The target is a glycerol-3-phosphate responsive antiterminator, an mRNA-binding protein from Thermoanaerobacteraceae. Its binding site is built mostly from helices and loops, and combines a hydrophobic patch rich in isoleucine with charged side chains and exposed backbone groups.

Target sequence: MKDKILETMTEFPIIAAVREIKDVKEAVSSNTQVIFLLSGDIMNICDLVDFIKKNGKIAFVHFDLIEGLGKDTKAVEYIAERIKPHGIISTRNNILDHAKDFGLFSIQRLFMLDSQALKTGLSSAKQIRPDAVEILPGIMPSIIKEVANDVLMPVIAGGLVRTKEEVINAIKAGAIAVSTSEKSLWFIE

The binder is a 63-residue miniprotein that meets this site with two helices.

Starting design: MSDDELFAAFLRAYREQRGPNLEEPREIRRSGDRDAWRAFQRRMQAIFDPLVAEYERARRASR

Modelled complex:
Amino acid sequence: MKDKILETMTEFPIIAAVREIKDVKEAVSSNTQVIFLLSGDIMNICDLVDFIKKNGKIAFVHFDLIEGLGKDTKAVEYIAERIKPHGIISTRNNILDHAKDFGLFSIQRLFMLDSQALKTGLSSAKQIRPDAVEILPGIMPSIIKEVANDVLMPVIAGGLVRTKEEVINAIKAGAIAVSTSEKSLWFIE
Amino acid sequence: MSDDELFAAFLRAYREQRGPNLEEPREIRRSGDRDAWRAFQRRMQAIFDPLVAEYERARRASR
Repeated sequence: MKDKILETMTEFPIIAAVREIKDVKEAVSSNTQVIFLLSGDIMNICDLVDFIKKNGKIAFVHFDLIEGLGKDTKAVEYIAERIKPHGIISTRNNILDHAKDFGLFSIQRLFMLDSQALKTGLSSAKQIRPDAVEILPGIMPSIIKEVANDVLMPVIAGGLVRTKEEVINAIKAGAIAVSTSEKSLWFIE
Repeated sequence: MSDDELFAAFLRAYREQRGPNLEEPREIRRSGDRDAWRAFQRRMQAIFDPLVAEYERARRASR
């Protein structure tokens, strides 16, 4: 399963980053094959994931952003056993570790605010060894390149990516895929 | 050809030439060989760069 996810990201490198649940239907109808749910709550997340999966697409949930769900390892078990996304996005080390125990594709989200964040993020990713890292913002090619060359895992660029040039620059720098909430990019075939 | 169609064609060409390339980077990650990892990344970029140049040329010619 994890090999299929990576193959899909390489083949369809534009990932739909869905920040509002009203946009899930549009993301599913688009040409993207991997969808990041960056919203949702305990009442609707199962239905959203099920809808994505029934349409043959890969669903990721952002653990930290699900409203009404506890922020502990039991919540990871619930996601794996009841919600059943293909993978999970988080900034939290213990959550990423437990996601791996359940065979979920784990994406560690790293915010590159300054040099300290970069240093800390690199150290954390090397220790946690998620299945991939997502670097935010996705519009700093030199930072993407540094991380992609250093962490021995695939890099996804996300945050503030709005244009074709920004997608090209991120992939050129070493990202395997780019997550974007810019809907016009979702419909490029 | 529209800008979107040119970009999609570029992405398809890159995808086809790169391939999935899953086995090699997985093996390198397992080994921890950082030089091999950087060499793999350079090889992927060497596929990408000429395709970007062709895309940018085609985009300029369509104006």

All structures and outcomes here are computed, so statements about binding describe the predicted quality of an interface and have not been tested by experiment. Each mutant is made from, and compared with, the best design so far, called the working design.

## Mutant 1: Tyr14

The substitution p.Tyr14Phe is predicted to weaken binding. Tyr14, on the binder's first helix, rests against target Ile171. Phenylalanine keeps that contact and adds target Pro13, so local packing does not explain the loss. The missing hydroxyl may matter, and tyrosine stays.

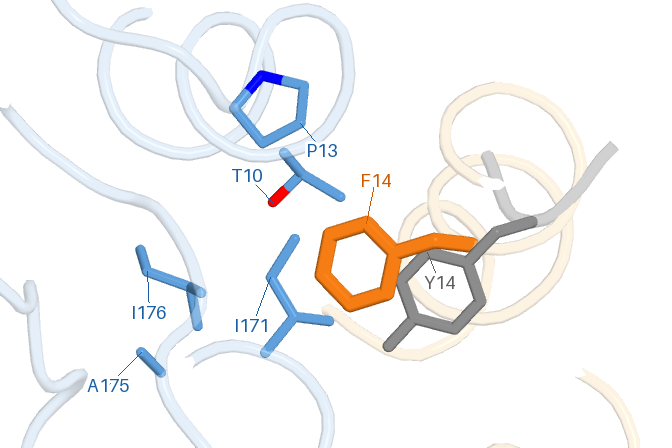
The p.Tyr14Phe site, with the old side chain gray, the new one orange, and target residues including Pro13, Ile171 and Ile176 blue. Throughout, dashed lines are the polar contacts of just the one model drawn; the description keeps to bonds found in a majority of the models.

## Mutant 2: Arg38

On the second helix, p.Arg38Asn is predicted to impair binding greatly. Arginine lies against target Asn149 and forms a salt bridge with target Asp150. The shorter, neutral asparagine only grazes Asn149, suggesting that reach and charge both count in this pose. Arginine is retained.

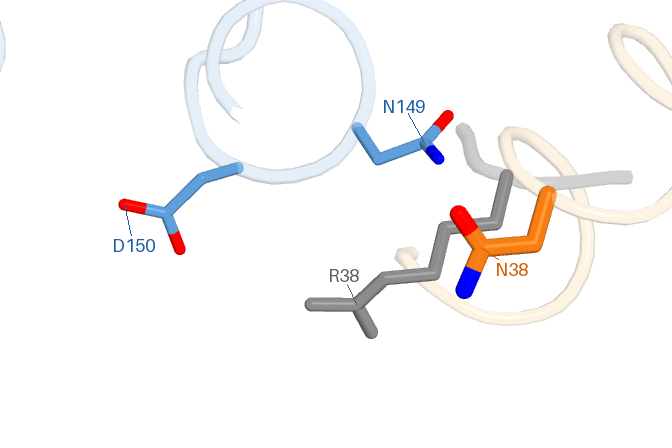
The p.Arg38Asn site beside target Asn149 and Asp150.

## Mutant 3: Arg29

The p.Arg29Leu mutant is predicted to bind much more weakly. Arg29, on the binder's first helix, contacts target Leu152 but lies near the like charge of target Arg129. Leucine would remove that repulsion, yet the mutant cannot be placed reliably on the target. It leaves no contacts to interpret and is dropped.

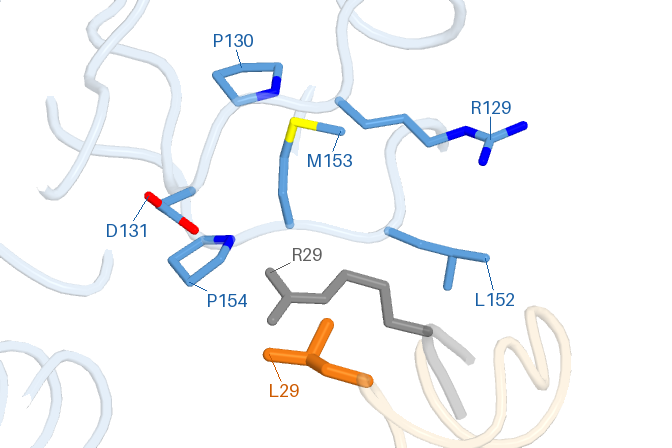
The p.Arg29Leu site with target Arg129, Asp131 and Leu152.

## Mutant 4: Pro25

Introducing p.Pro25Met is predicted to strengthen binding greatly. Proline makes no lasting contact, whereas methionine reaches target Leu6. Elsewhere, binder Tyr14 gains packing with target Ile176, binder Leu22 meets target Thr10, and binder Arg29 hydrogen bonds to the backbone of target Asp131.

Proline lacks the amide hydrogen used in helical hydrogen bonding, so its replacement may help the first helix settle as well as add nonpolar surface. This mutant becomes the working design.

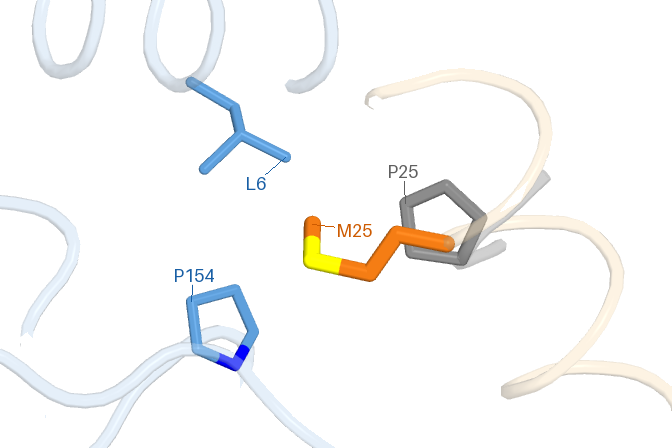
The p.Pro25Met site near target Leu6 and Pro154.

## Mutant 5: Tyr14

In the new background, p.Tyr14Phe is again predicted to weaken binding. Tyrosine now contacts target Pro13, Ile171 and Ile176, and hydrogen bonds to the Ile176 backbone. Phenylalanine keeps the first two contacts but loses both interactions with Ile176. The hydroxyl probably anchors the ring, and tyrosine is kept.

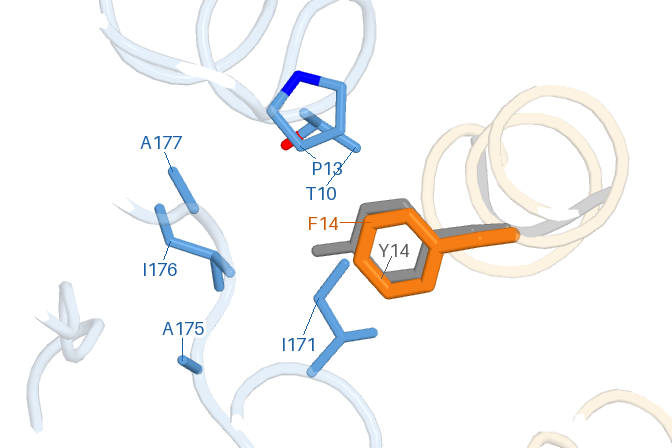
The p.Tyr14Phe site among target Pro13, Ile171 and Ile176.

## Mutant 6: Gln45

With p.Gln45Leu, the design is predicted to bind far more weakly. From the second helix, glutamine touches target Lys145 and hydrogen bonds to target Asn149 and the backbone of target Ala173. Leucine merely leans on target Lys172. Its nonpolar side chain cannot replace those bonds, which likely explains the loss. Glutamine stays.

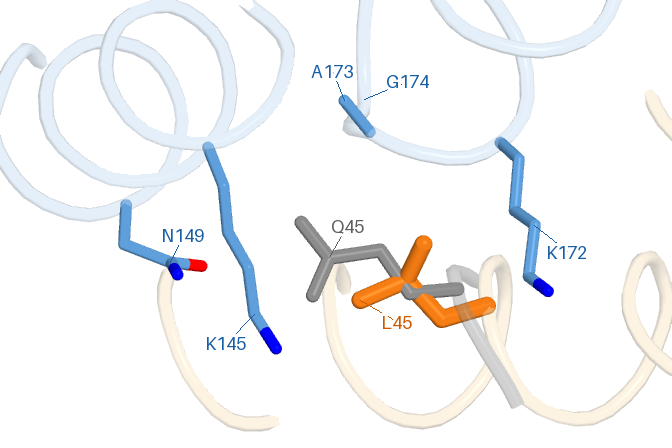
The p.Gln45Leu site with target Lys145, Asn149, Lys172 and Ala173.

## Mutant 7: Val52

The substitution p.Val52Ala is predicted to leave binding about the same. Valine, on the second helix, sits against target Ile168 and Lys172, which alanine scarcely reaches. This packing appears to contribute little, although a new salt bridge between binder Asp3 and target Lys164 may compensate. The working design keeps valine.

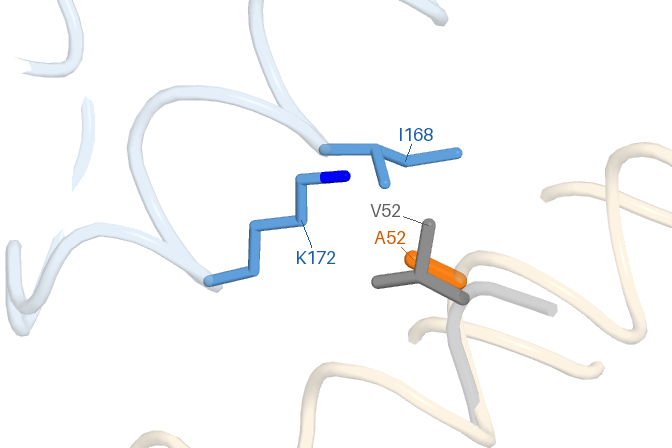
The p.Val52Ala site facing target Ile168 and Lys172.

## Mutant 8: Arg59

Near the binder's C terminus, p.Arg59Gly is predicted to impair binding severely. Arginine packs against target Glu165 and pairs with its charge, while glycine has no stable contact and may also loosen the helix. A new salt bridge from binder Asp49 to target Lys172 apparently cannot make up the difference, and the mutant is discarded.

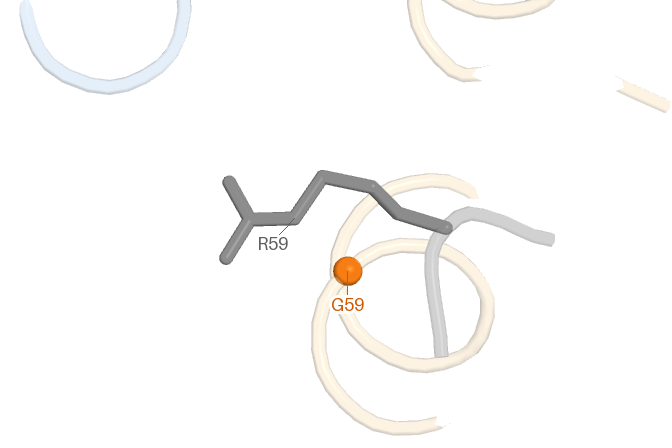
The p.Arg59Gly site, with the old binder laid onto the new pose and no target residue close enough to draw.

## Mutant 9: Phe7

The p.Phe7Leu mutant is predicted to bind much more weakly. Early in the first helix, the aromatic ring spans target Ile14, Lys164, Val167, Ile168 and Ile188. Leucine loses Ile14 and Val167 from this set. The pocket seems to need size and shape as well as hydrophobicity, so phenylalanine remains.

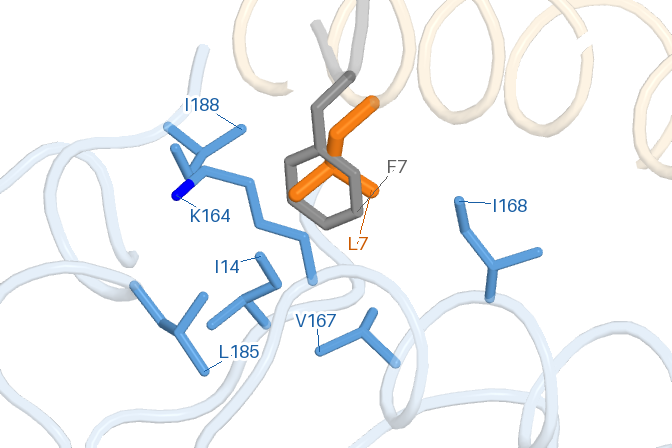
The p.Phe7Leu site among target Ile14, Val167, Ile168 and Ile188.

## Mutant 10: Arg26

Predicted binding is essentially unchanged by p.Arg26Tyr. On the first helix, arginine forms a salt bridge with target Asp3. Tyrosine hydrogen bonds to that residue and adds packing with target Leu6, but binder Leu22 and Met25 lose their contacts with that leucine. Gains and losses may cancel, and the substitution is not adopted.

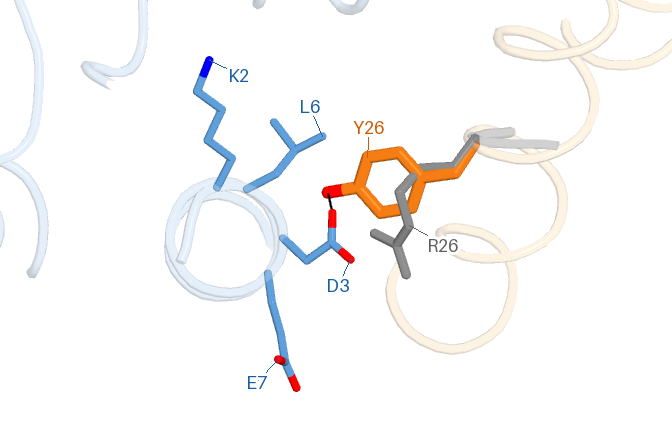
The p.Arg26Tyr site beside target Asp3 and Leu6.

## Mutant 11: Arg38

The p.Arg38Lys mutant is predicted to bind about as tightly as the working design. Arginine now only brushes target Asn149 and Asp150, and lysine keeps the charge and a marginal contact with Asn149. There seems little to lose in this pose. Arginine stays.

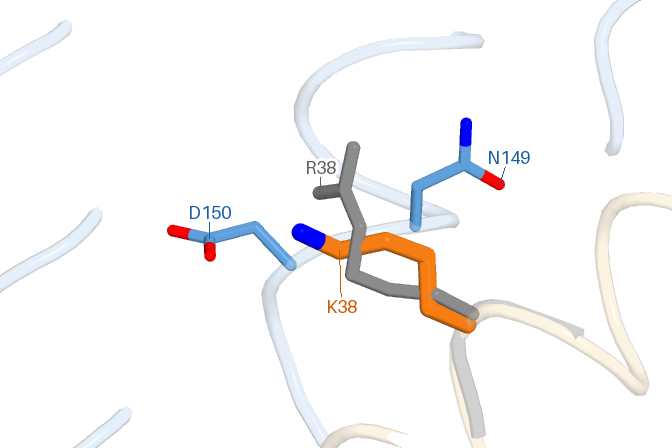
The p.Arg38Lys site near target Asn149 and Asp150.

## Mutant 12: Phe7

The substitution p.Phe7Arg is predicted to weaken binding sharply and is rejected. No dependable bound arrangement emerges, so the new contacts are unknown. A likely cause is the cost of burying a charge where the ring lay among target Ile14, Val167, Ile168 and Ile188.

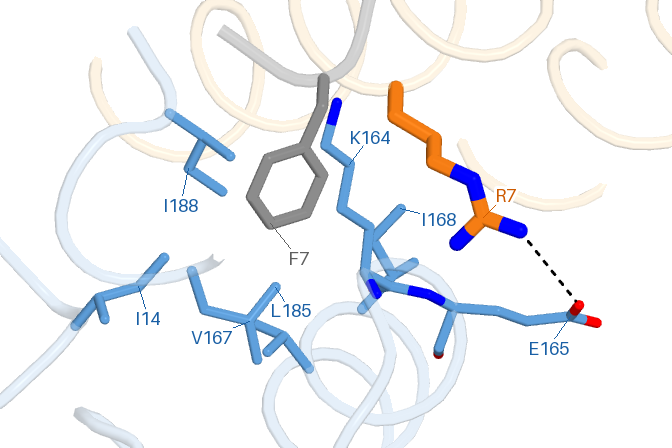
The p.Phe7Arg site with target Ile14, Lys164, Val167, Ile168 and Ile188.

## Mutant 13: Arg29

Reversing a charge with p.Arg29Asp is predicted to impair binding greatly. Arginine hydrogen bonds to the backbone of target Pro130, Asp131 and Leu152, and lies along target Leu152 and Met153. Aspartate exchanges all of this for a salt bridge with target Arg129. The backbone bonds and packing appear to outweigh charge matching, and arginine is retained.

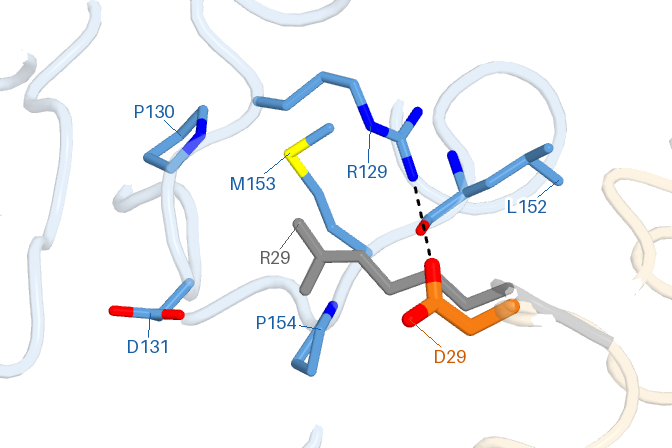
The p.Arg29Asp site among target Arg129, Pro130, Asp131, Leu152 and Met153.

## Mutant 14: Met25

With p.Met25Trp, the design is predicted to bind far more weakly. Methionine contacts target Leu6, whereas tryptophan lies against target Pro154 and Ile176. Binder Arg29 also loses its hydrogen bond to the backbone of target Asp131. The rigid indole may disturb a fit that flexible methionine allows. Methionine is kept.

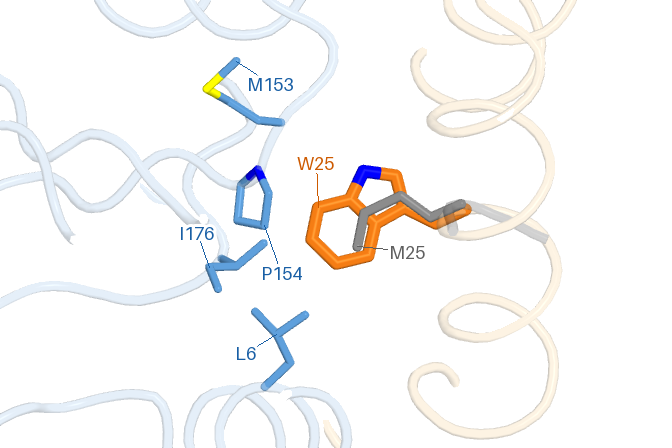
The p.Met25Trp site with target Leu6, Pro154 and Ile176.

## Mutant 15: Binder Asp3

At the start of the first helix, p.Asp3Arg is predicted to weaken binding greatly. Aspartate lightly touches target Lys164, while arginine forms a salt bridge with target Glu165, and binder Met25 loses contact with target Leu6. These changes do not clearly explain so large a loss, though a positive charge near target Lys164 could contribute. Aspartate remains.

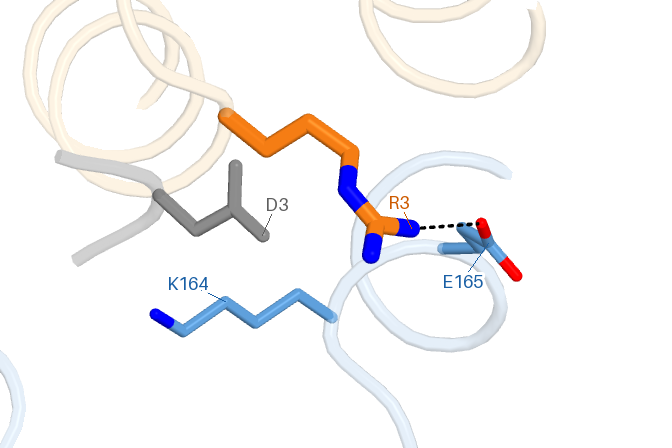
The p.Asp3Arg site beside target Lys164 and Glu165.

## Mutant 16: Arg38

Repeated in the Met25 background, p.Arg38Asn is predicted to have little effect on binding. Asparagine replaces arginine's glancing contacts with a hydrogen bond to the backbone of target Asn149. Unlike in the starting design, there is no salt bridge with target Asp150 to lose, which may explain the different outcome. The working design is unchanged.

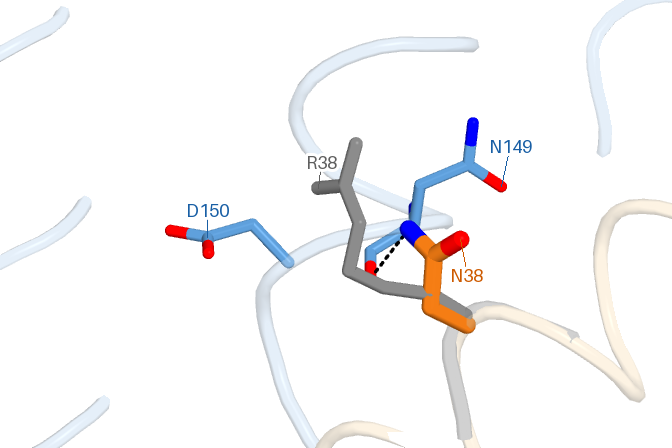
The p.Arg38Asn site with target Asn149 and Asp150.

## Mutant 17: Tyr55

The substitution p.Tyr55Arg is predicted to impair binding severely. Tyrosine, on the second helix, covers target Ile168, whereas arginine only skims target Glu165. Binder Val52 also loses its hold on that isoleucine. Uncovering this hydrophobic surface is a plausible cause, and tyrosine stays.

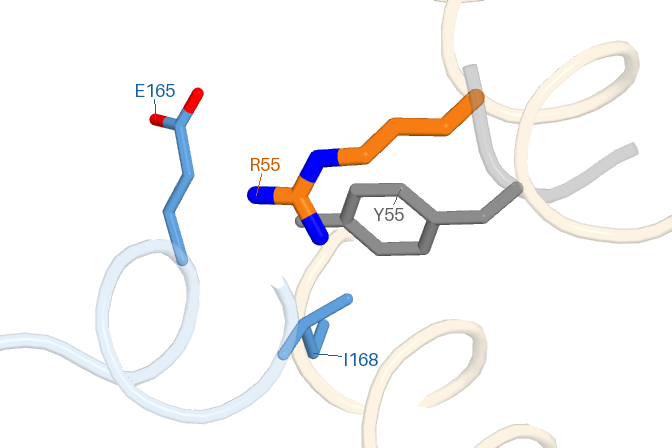
The p.Tyr55Arg site near target Glu165 and Ile168, with the old binder laid onto the new pose.

## Mutant 18: Phe48

The p.Phe48Met mutant is predicted to bind more tightly. Phenylalanine, on the second helix, hardly meets target Ile171, while methionine packs against both Ile171 and neighboring Lys172. A flexible chain probably follows this surface better than a flat ring does. The substitution is carried forward.

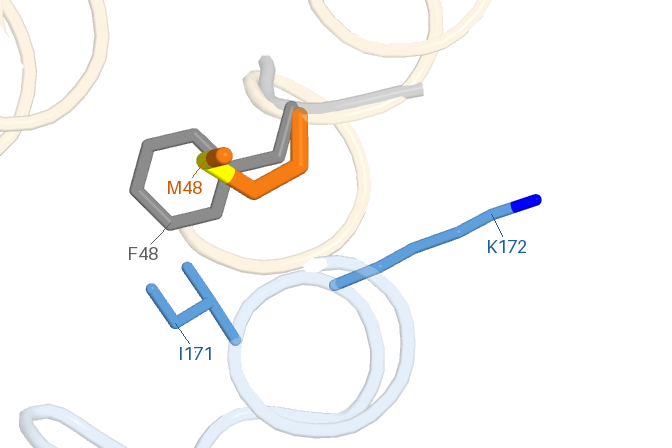
The p.Phe48Met site facing target Ile171 and Lys172.

## The resulting design

The best design overall carries p.Pro25Met/p.Phe48Met. It is predicted to bind much more tightly than the starting design, and its interface is modelled with confidence.

Final design: MSDDELFAAFLRAYREQRGPNLEEMREIRRSGDRDAWRAFQRRMQAIMDPLVAEYERARRASR

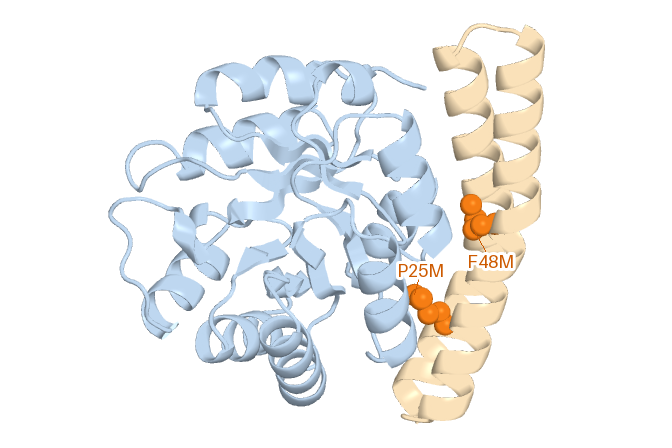
The whole final complex, with the target pale blue, the binder pale orange, and side chains that differ from the start as orange spheres.

## What the target asks of a binder

The predictions favor well-fitted nonpolar cover for the target's hydrophobic surface. Binder Phe7 fills the pocket around target Ile14 and Val167, and binder Tyr55 covers target Ile168. Flexible methionines suit binder position 25, against target Leu6 and Pro154, and position 48, against target Ile171 and Lys172.

They also favor side chains that hydrogen bond to the target's backbone, namely binder Tyr14, Arg29 and Gln45, together with binder Arg59 opposite target Glu165. Binder position 26 tolerates tyrosine and position 52 alanine, while position 38 accepts lysine or asparagine in the pose where arginine is barely engaged.

The predictions argue against proline or tryptophan at binder position 25, a smaller side chain at 7, arginine at 3, 7 or 55, and glycine at 59. They also disfavor giving up hydrogen bonds to the target's backbone for added hydrophobicity or a single salt bridge.